Scientist: A tryptophan sits on a strand of our target, the ribonuclease E inhibitor RraB from an unclassified Amnibacterium, at a site that also takes in a helix.

The target's sequence is: MAVPIEETLPEPERGAAPADWVAENLAELEEMNGDTAESVAGDATGAVRIEFAFAAQDQDIADELAEYLETEGDYEVDVRSPETEVDEWSVHGTTPEVTVTAAGLDDWVRTMLIAGWAHGRSRLDGWSALFD

The starting minibinder's sequence is: RRIGVGIMRKPADLDDPELVARLRASARELGVPTDRPLSPYYYDVSLEVELPDGRWRSAQRVVDSPAINRRFLRAFLAQ

Modelled complex:
Amino acid sequence: MAVPIEETLPEPERGAAPADWVAENLAELEEMNGDTAESVAGDATGAVRIEFAFAAQDQDIADELAEYLETEGDYEVDVRSPETEVDEWSVHGTTPEVTVTAAGLDDWVRTMLIAGWAHGRSRLDGWSALFD
Amino acid sequence: RRIGVGIMRKPADLDDPELVARLRASARELGVPTDRPLSPYYYDVSLEVELPDGRWRSAQRVVDSPAINRRFLRAFLAQ
């Protein structure tokens, strides 16, 4: 049975990221995610897998973040080299099957932002899912 | 029915005239005031919905605020 998305990855160590940085970066994403989840989850049922991506400053950082996500979240994760000189290393992943609520998605995004910060200040680029 | 959603947050290169034009077009077309400074980040939002006949309808926009995204979602899902 699928678990709530916010339960798939433990919250990183307290104090890993400044609270005001998280609040500033999260507030806009929470509104975006909440509006989106309300719009699509109202009729959606069942479990989904969420795809996500981070940008990381170098390969060592990307590998460290990927190992964390694989080990702590049991996520499927793929590290990709930059395609151009101006692009960044990226960490792409897919969650296990999860259930999603607006509040749960917001909690998960917060955890992902903190995880990125804790691992070389990697930036969460986004997520996607196909709701059924 | 199935609904696909993708939200990607990206740093905005505000010296890129094509990006700036796309961001301002989204605000204008969705009826949000365009006289404010553009954000240092923007969102690439992709939506798709399965139609009763099995075909898919999709749309994509670049937006730099939740207000614009809310209007995009509303307009897309109302069709």

How do they meet?

Colleague: All the structures and outcomes here are computed, not measured. That tryptophan is the target's Trp127. The binder's first strand pairs with the target's backbone at Asp125, Trp127, Ala129 and Phe131, while its second strand and second helix cover the target helix around Met32.

Scientist: That design is our running best, and each mutant builds on whichever design holds that place. Is the interaction likely to be reinforced by asparagine in place of Pro66?

Colleague: No, likely badly undermined. Pro66, in the binder's second helix, rests against the target's Glu28, Glu31 and Met32, and the mutant has no reliable docking arrangement. Proline's rigid ring may help shape this spot.

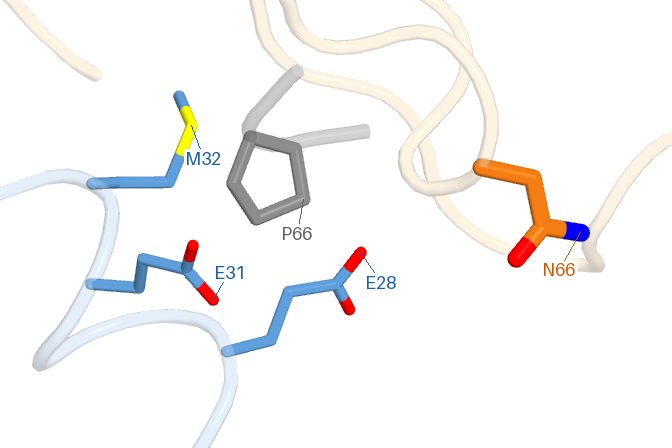
Asparagine in place of Pro66, overlaid on the earlier pose near target Glu28, Glu31 and Met32, with the old side chain gray, the new orange and target residues blue. These views use one predicted model apiece and draw its polar contacts as dashes; the text follows the consensus of the predictions, so the two can differ.

Scientist: Do valine in place of Ile3 and threonine in place of Ser65 reduce affinity?

Colleague: Yes, predicted affinity falls sharply. Ile3 meets the target's Val40 and pairs with its Phe131 backbone, while loop residue Ser65 grazes its Glu28 and Met32. The mutant cannot be placed confidently, and either mutation could be responsible.

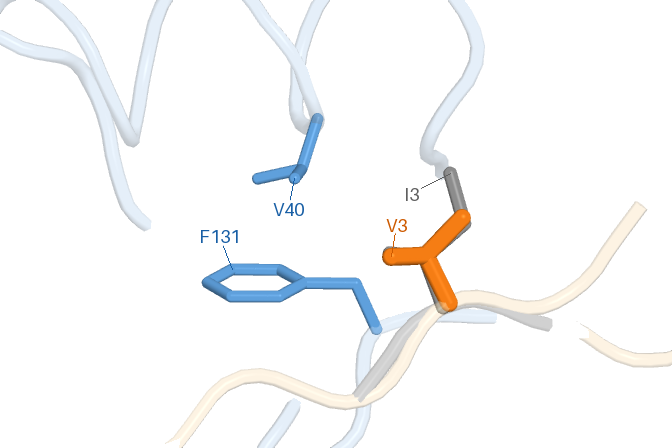
Valine in place of Ile3, overlaid on the earlier pose near target Val40 and Phe131.

Scientist: Tighter or looser binding with tyrosine in place of Ile7 and histidine in place of Asp64?

Colleague: Much looser, by prediction, with no clear binding mode. Ile7 nestles against the target's Thr36 and Trp127, whereas Asp64 only brushes its Glu28. A bulky ring might crowd the paired strands, though the two mutations aren't separated.

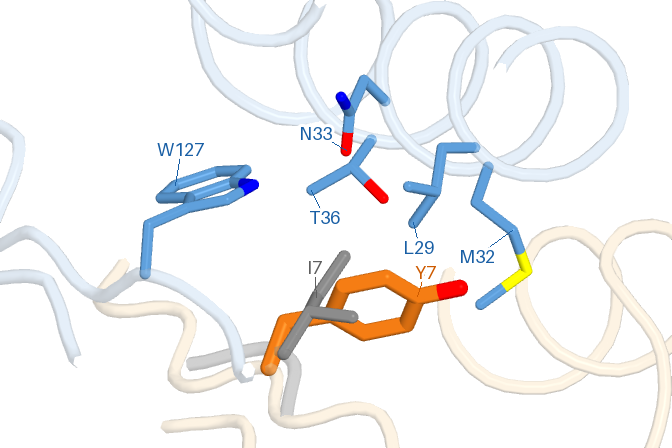
Tyrosine in place of Ile7, overlaid on the earlier pose near target Met32, Thr36 and Trp127.

Scientist: Are tryptophan in place of Tyr43 and arginine in place of Ser65 likely to reinforce the interaction?

Colleague: No, they likely undermine it severely. Tyr43, on the second strand, lies against the target's Glu28, Leu29 and Met32, with Ser65 nearby. Two larger side chains may overfill that space, but their contacts are uncertain.

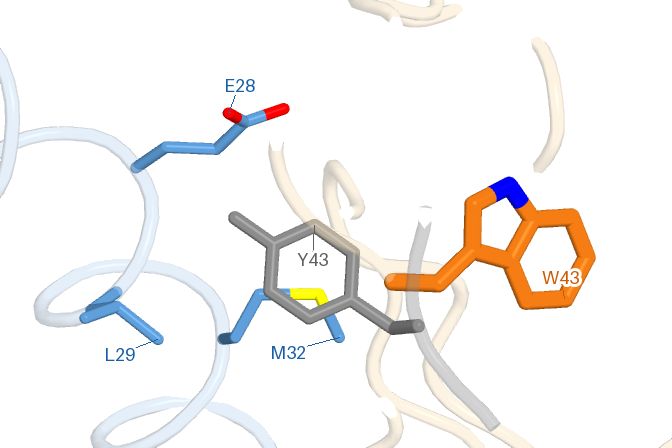
Tryptophan in place of Tyr43, overlaid on the earlier pose near target Glu28, Leu29 and Met32.

Scientist: Does leucine in place of Met8 reduce affinity?

Colleague: Yes, the predicted drop is large, and no dependable complex emerges. Met8 lies over the target's Asp125 and Gly126. Branched leucine may fit there less easily than a flexible, unbranched chain.

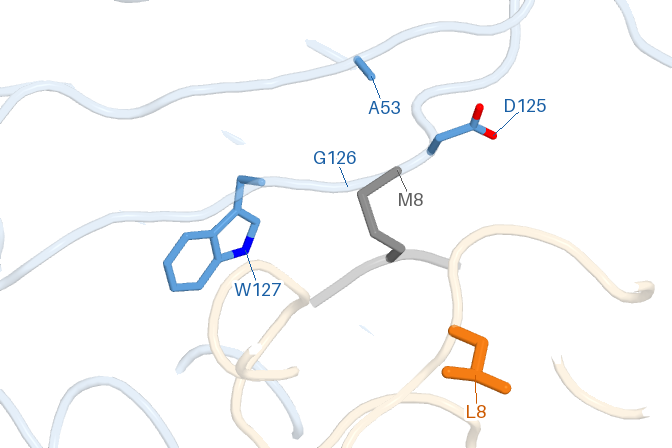
Leucine in place of Met8, overlaid on the earlier pose near target Asp125 and Gly126.

Scientist: Tighter or looser with phenylalanine in place of both Val5 and Tyr43?

Colleague: Far looser is the expectation, with the docking in doubt. Val5 tucks among the target's Thr36, Val40, Trp127 and Phe131, where a ring may not fit. Position 43 also loses its hydroxyl, so the cause stays open.

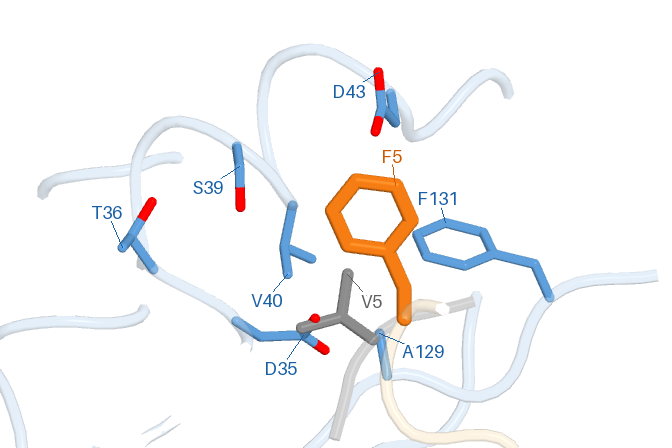
Phenylalanine in place of Val5, near target Thr36, Val40 and Phe131.

Scientist: Is isoleucine in place of Asn69 likely to reinforce the interaction?

Colleague: No, it likely leaves it about as is, so Asn69 stays. Both side chains reach from the second helix to the target's Met32, suggesting that this contact tolerates polar or nonpolar partners.

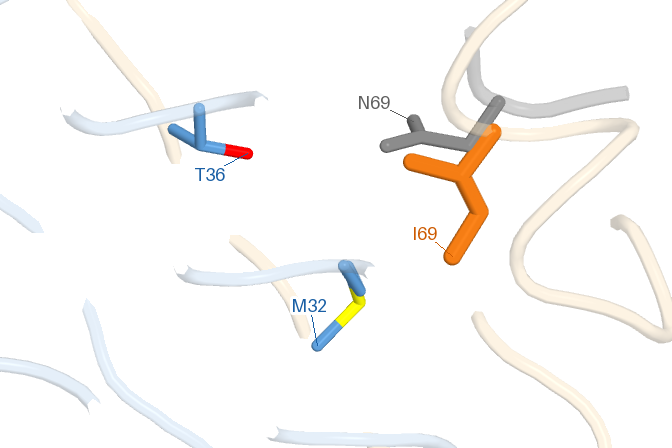
Isoleucine in place of Asn69, near target Met32 and Thr36.

Scientist: Does tyrosine in place of Pro66 reduce affinity?

Colleague: Yes, modelled affinity drops steeply. Proline's fit against the target's Glu28, Glu31 and Met32 gives way to an uncertain arrangement. A small amide and a large ring both fare poorly, hinting that proline's particular shape matters.

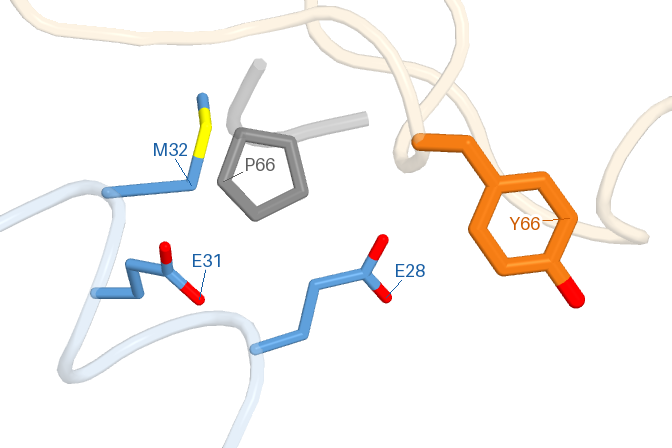
Tyrosine in place of Pro66, overlaid on the earlier pose near target Glu28, Glu31 and Met32.

Scientist: Tighter or looser with methionine in place of Leu77?

Colleague: Much looser, as computed, and without a convincing placement. Leu77, in the second helix, leans on the target's Ser39. Methionine is more flexible, but that contact hardly explains so large a loss.

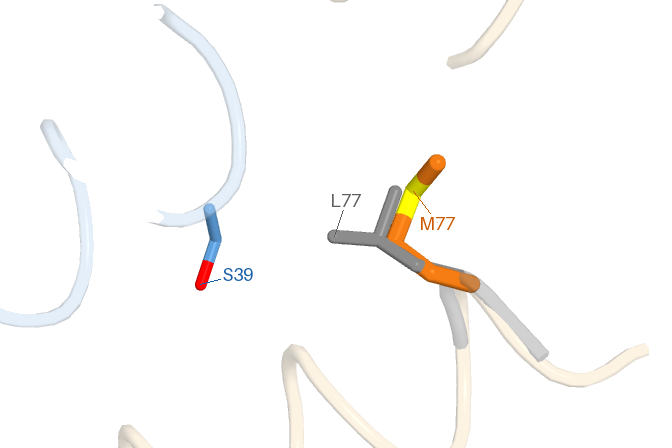
Methionine in place of Leu77, overlaid on the earlier pose near target Ser39.

Scientist: Is the interaction likely to be reinforced by threonine in place of Ile68?

Colleague: Yes, likely reinforced, and this mutant becomes the running best. Neither the nonpolar isoleucine nor the smaller, polar threonine consistently touches the target from this spot on the second helix, so contacts don't explain the gain.

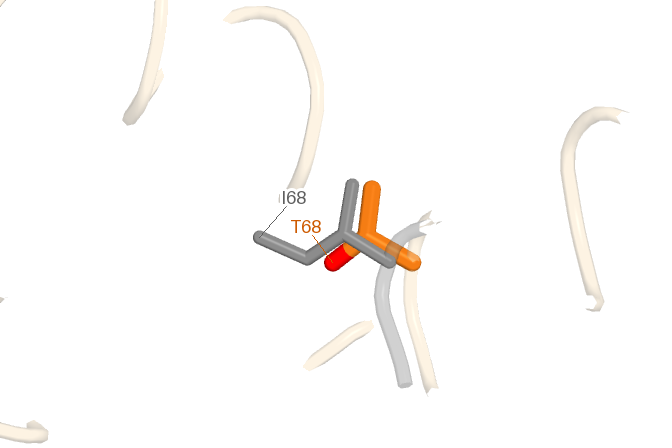
Threonine in place of Ile68, with no target residue close enough to draw.

Scientist: With Thr68 kept, do glutamine in place of Met8 and leucine in place of Tyr43 reduce affinity?

Colleague: No, they raise predicted affinity, and both join the running best. Gln8 only skims the target's Asp125 and Gly126, where methionine sits snugly. Tyr43 hydrogen-bonds to the target's Glu28 and touches its Leu29 and Met32, while leucine keeps just Met32. The binder's Pro11 also leaves the target's Arg123. Leucine may suit the nonpolar methionine, but the thinner contacts don't explain the gain, and neither mutation earns sole credit.

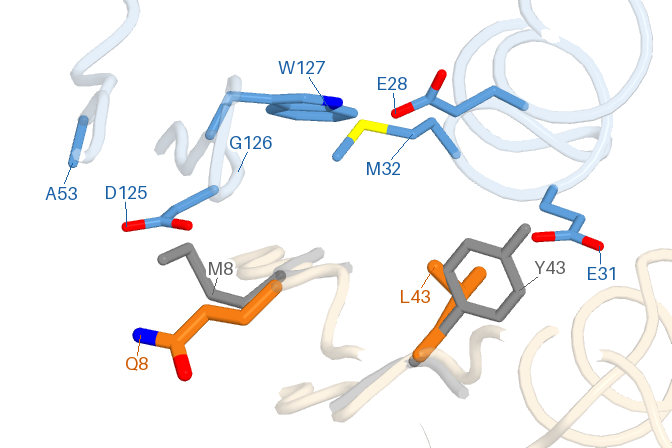
Leucine in place of Tyr43 and glutamine in place of Met8, near target Met32, Asp125 and Gly126.

Scientist: Tighter or looser with methionine in place of Arg9 and glutamate in place of Asp64?

Colleague: Far looser, in the prediction, with no trustworthy arrangement. Arg9 pairs with the backbone of the target's Asp125, while Asp64 now makes no lasting contact. Losing a positive charge beside an acidic target could hurt, though that mutation isn't isolated.

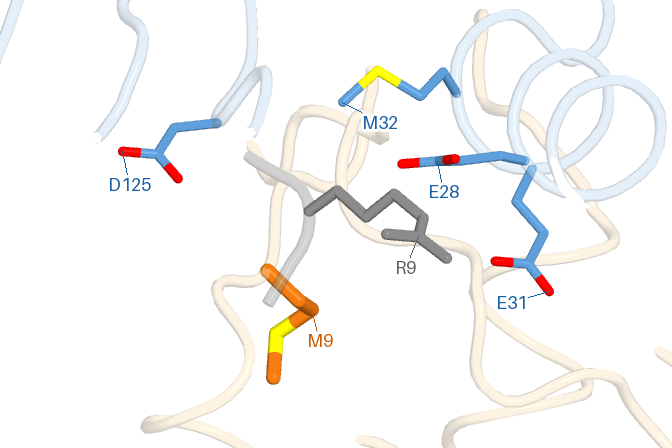
Methionine in place of Arg9, overlaid on the earlier pose with target Glu28, Glu31, Met32 and Asp125.

Scientist: Are tyrosine in place of Leu43 and lysine in place of Arg70 likely to reinforce the interaction?

Colleague: No, they likely undermine it. Tyrosine regains its hydrogen bond to the target's Glu28 and its contact with Leu29, and lysine preserves the salt bridge to the target's Asp35. Extra contacts evidently don't guarantee improvement, and either mutation could carry the cost.

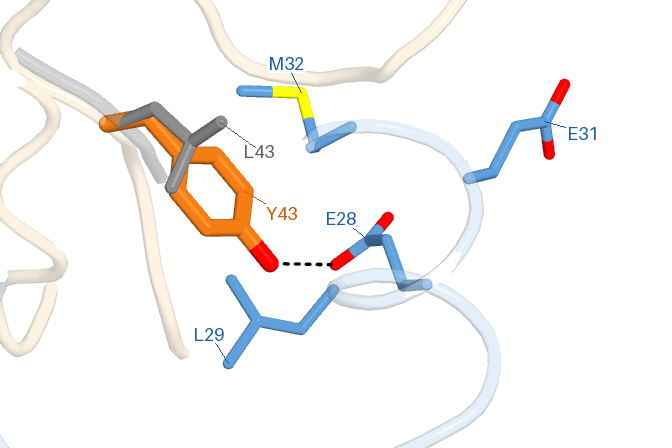
Tyrosine in place of Leu43, near target Glu28, Leu29 and Met32.

Scientist: In this running best, does asparagine in place of Pro66 reduce affinity?

Colleague: Yes, predicted affinity again falls a long way. Asparagine touches the target's Glu31 as proline does, but the binder's Ile3 loses the target's Val40. Proline may therefore help position the binder as a whole.

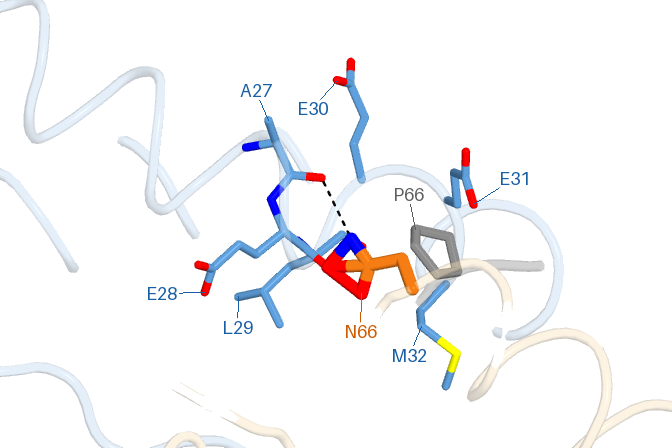
Asparagine in place of Pro66, near target Glu28, Glu31 and Met32.

Scientist: Tighter or looser with methionine in place of Ile3?

Colleague: Looser, as modelled. Contact with the target's Val40 and the backbone bond to its Phe131 both persist. Isoleucine branches close to the backbone, which favors strands, so methionine may hold this one less firmly.

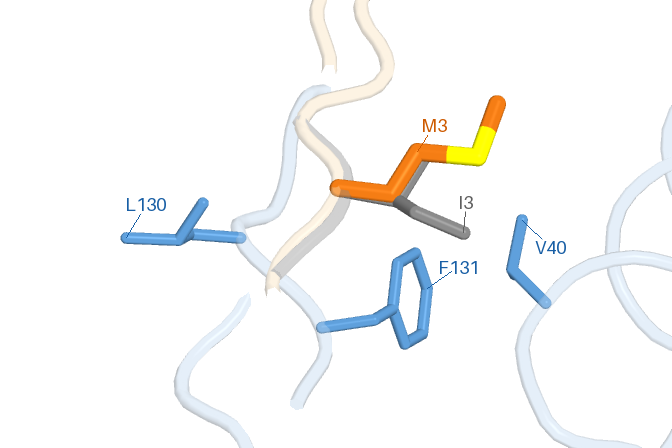
Methionine in place of Ile3, near target Val40, Leu130 and Phe131.

Scientist: Is the interaction likely to be reinforced by valine in place of Ile3 and tyrosine in place of Leu43?

Colleague: No, likely undermined. Valine keeps isoleucine's contacts, tyrosine again reaches the target's Glu28 and Leu29, and the binder's Leu73 gains the target's Asp35. Shorter valine may fill its space less well, or leucine may be preferable at 43, but this mutant can't distinguish the two.

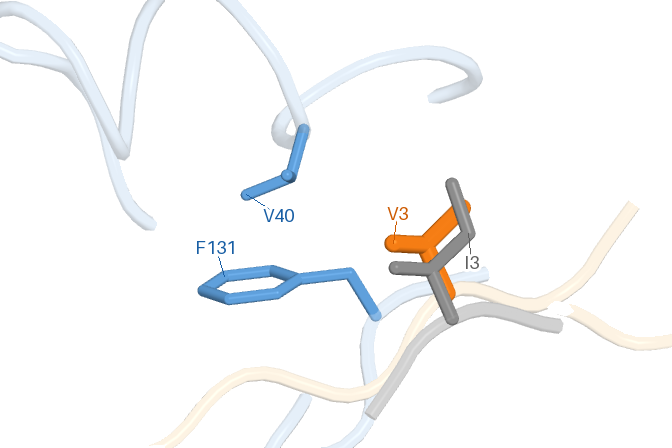
Valine in place of Ile3, near target Val40 and Phe131.

Scientist: Does methionine in place of Arg1 reduce affinity?

Colleague: Yes, computed affinity drops greatly. Either residue only grazes the target's Phe131 and Asp132, yet the binder's Ile3 loses the target's Val40. Arginine's charge may steady the strand's tip near the target's acidic end.

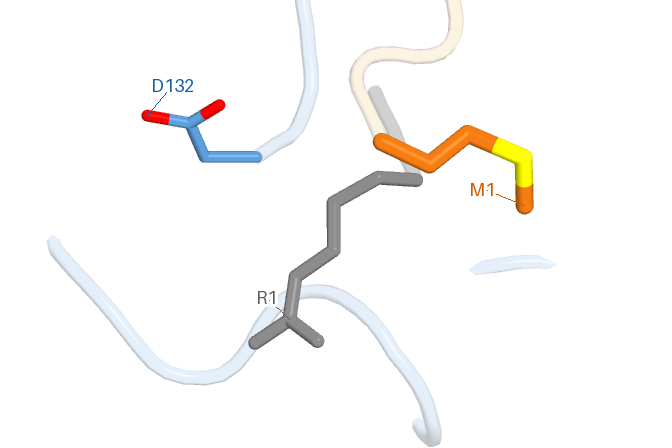
Methionine in place of Arg1, near target Asp132.

Scientist: Tighter or looser with tryptophan in place of Gly4 and leucine in place of Gly6?

Colleague: Tighter, by prediction, and both enter the running best. The glycines scarcely reach the target's strand. Trp4 now covers the target's Ser128 and Leu130, Leu6 also meets Ser128, and the binder's Arg9 gains the target's Leu113. Together the mutations probably bury more surface and stiffen the strand, though their shares are unknown.

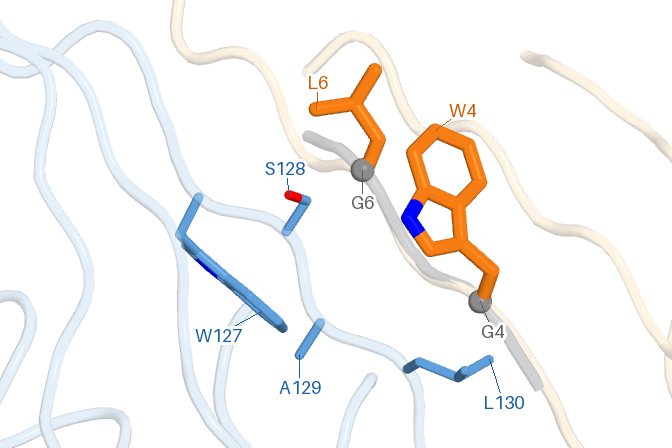
Tryptophan in place of Gly4 and leucine in place of Gly6, near target Ser128 and Leu130.

Scientist: Which design is best overall?

Colleague: That one, carrying Trp4, Leu6, Gln8, Leu43 and Thr68. It is predicted to bind far better than the start, with a confidently modelled interface.

Its sequence is: RRIWVLIQRKPADLDDPELVARLRASARELGVPTDRPLSPYYLDVSLEVELPDGRWRSAQRVVDSPATNRRFLRAFLAQ

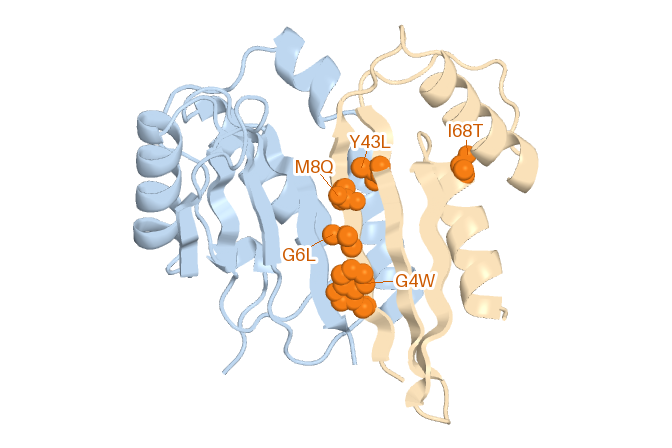
The whole final complex, with the target pale blue, the binder pale orange and side chains that differ from the start as orange spheres.

Scientist: So what does this target want from a binder?

Colleague: The predictions favor a strand whose positions 3, 5, 7 and 9 pair with the target's backbone from Phe131 to Asp125. On one face, branched Ile3, Val5 and Ile7 fit against the target's Thr36, Val40 and Trp127. On the other, large nonpolar residues at 4 and 6, taken together, beat glycines over its Ser128 and Leu130.

Along the target helix, they favor Leu43 and rigid Pro66 at its Met32, with the leucine arriving alongside Gln8. In the best design, Arg9 hydrogen-bonds to the target's Asn25, Arg70 forms a salt bridge with its Asp35, and Leu73 and Leu77 meet its Ser39. Position 69 accepts asparagine or isoleucine, and threonine is favored at 68 without steady contact.

They disfavor replacing Pro66, methionine at 1, 3 or 77, and leucine at 8. On weaker evidence from paired mutations, they also disfavor aromatic rings at 5 or 7, valine at 3 and the loss of Arg9.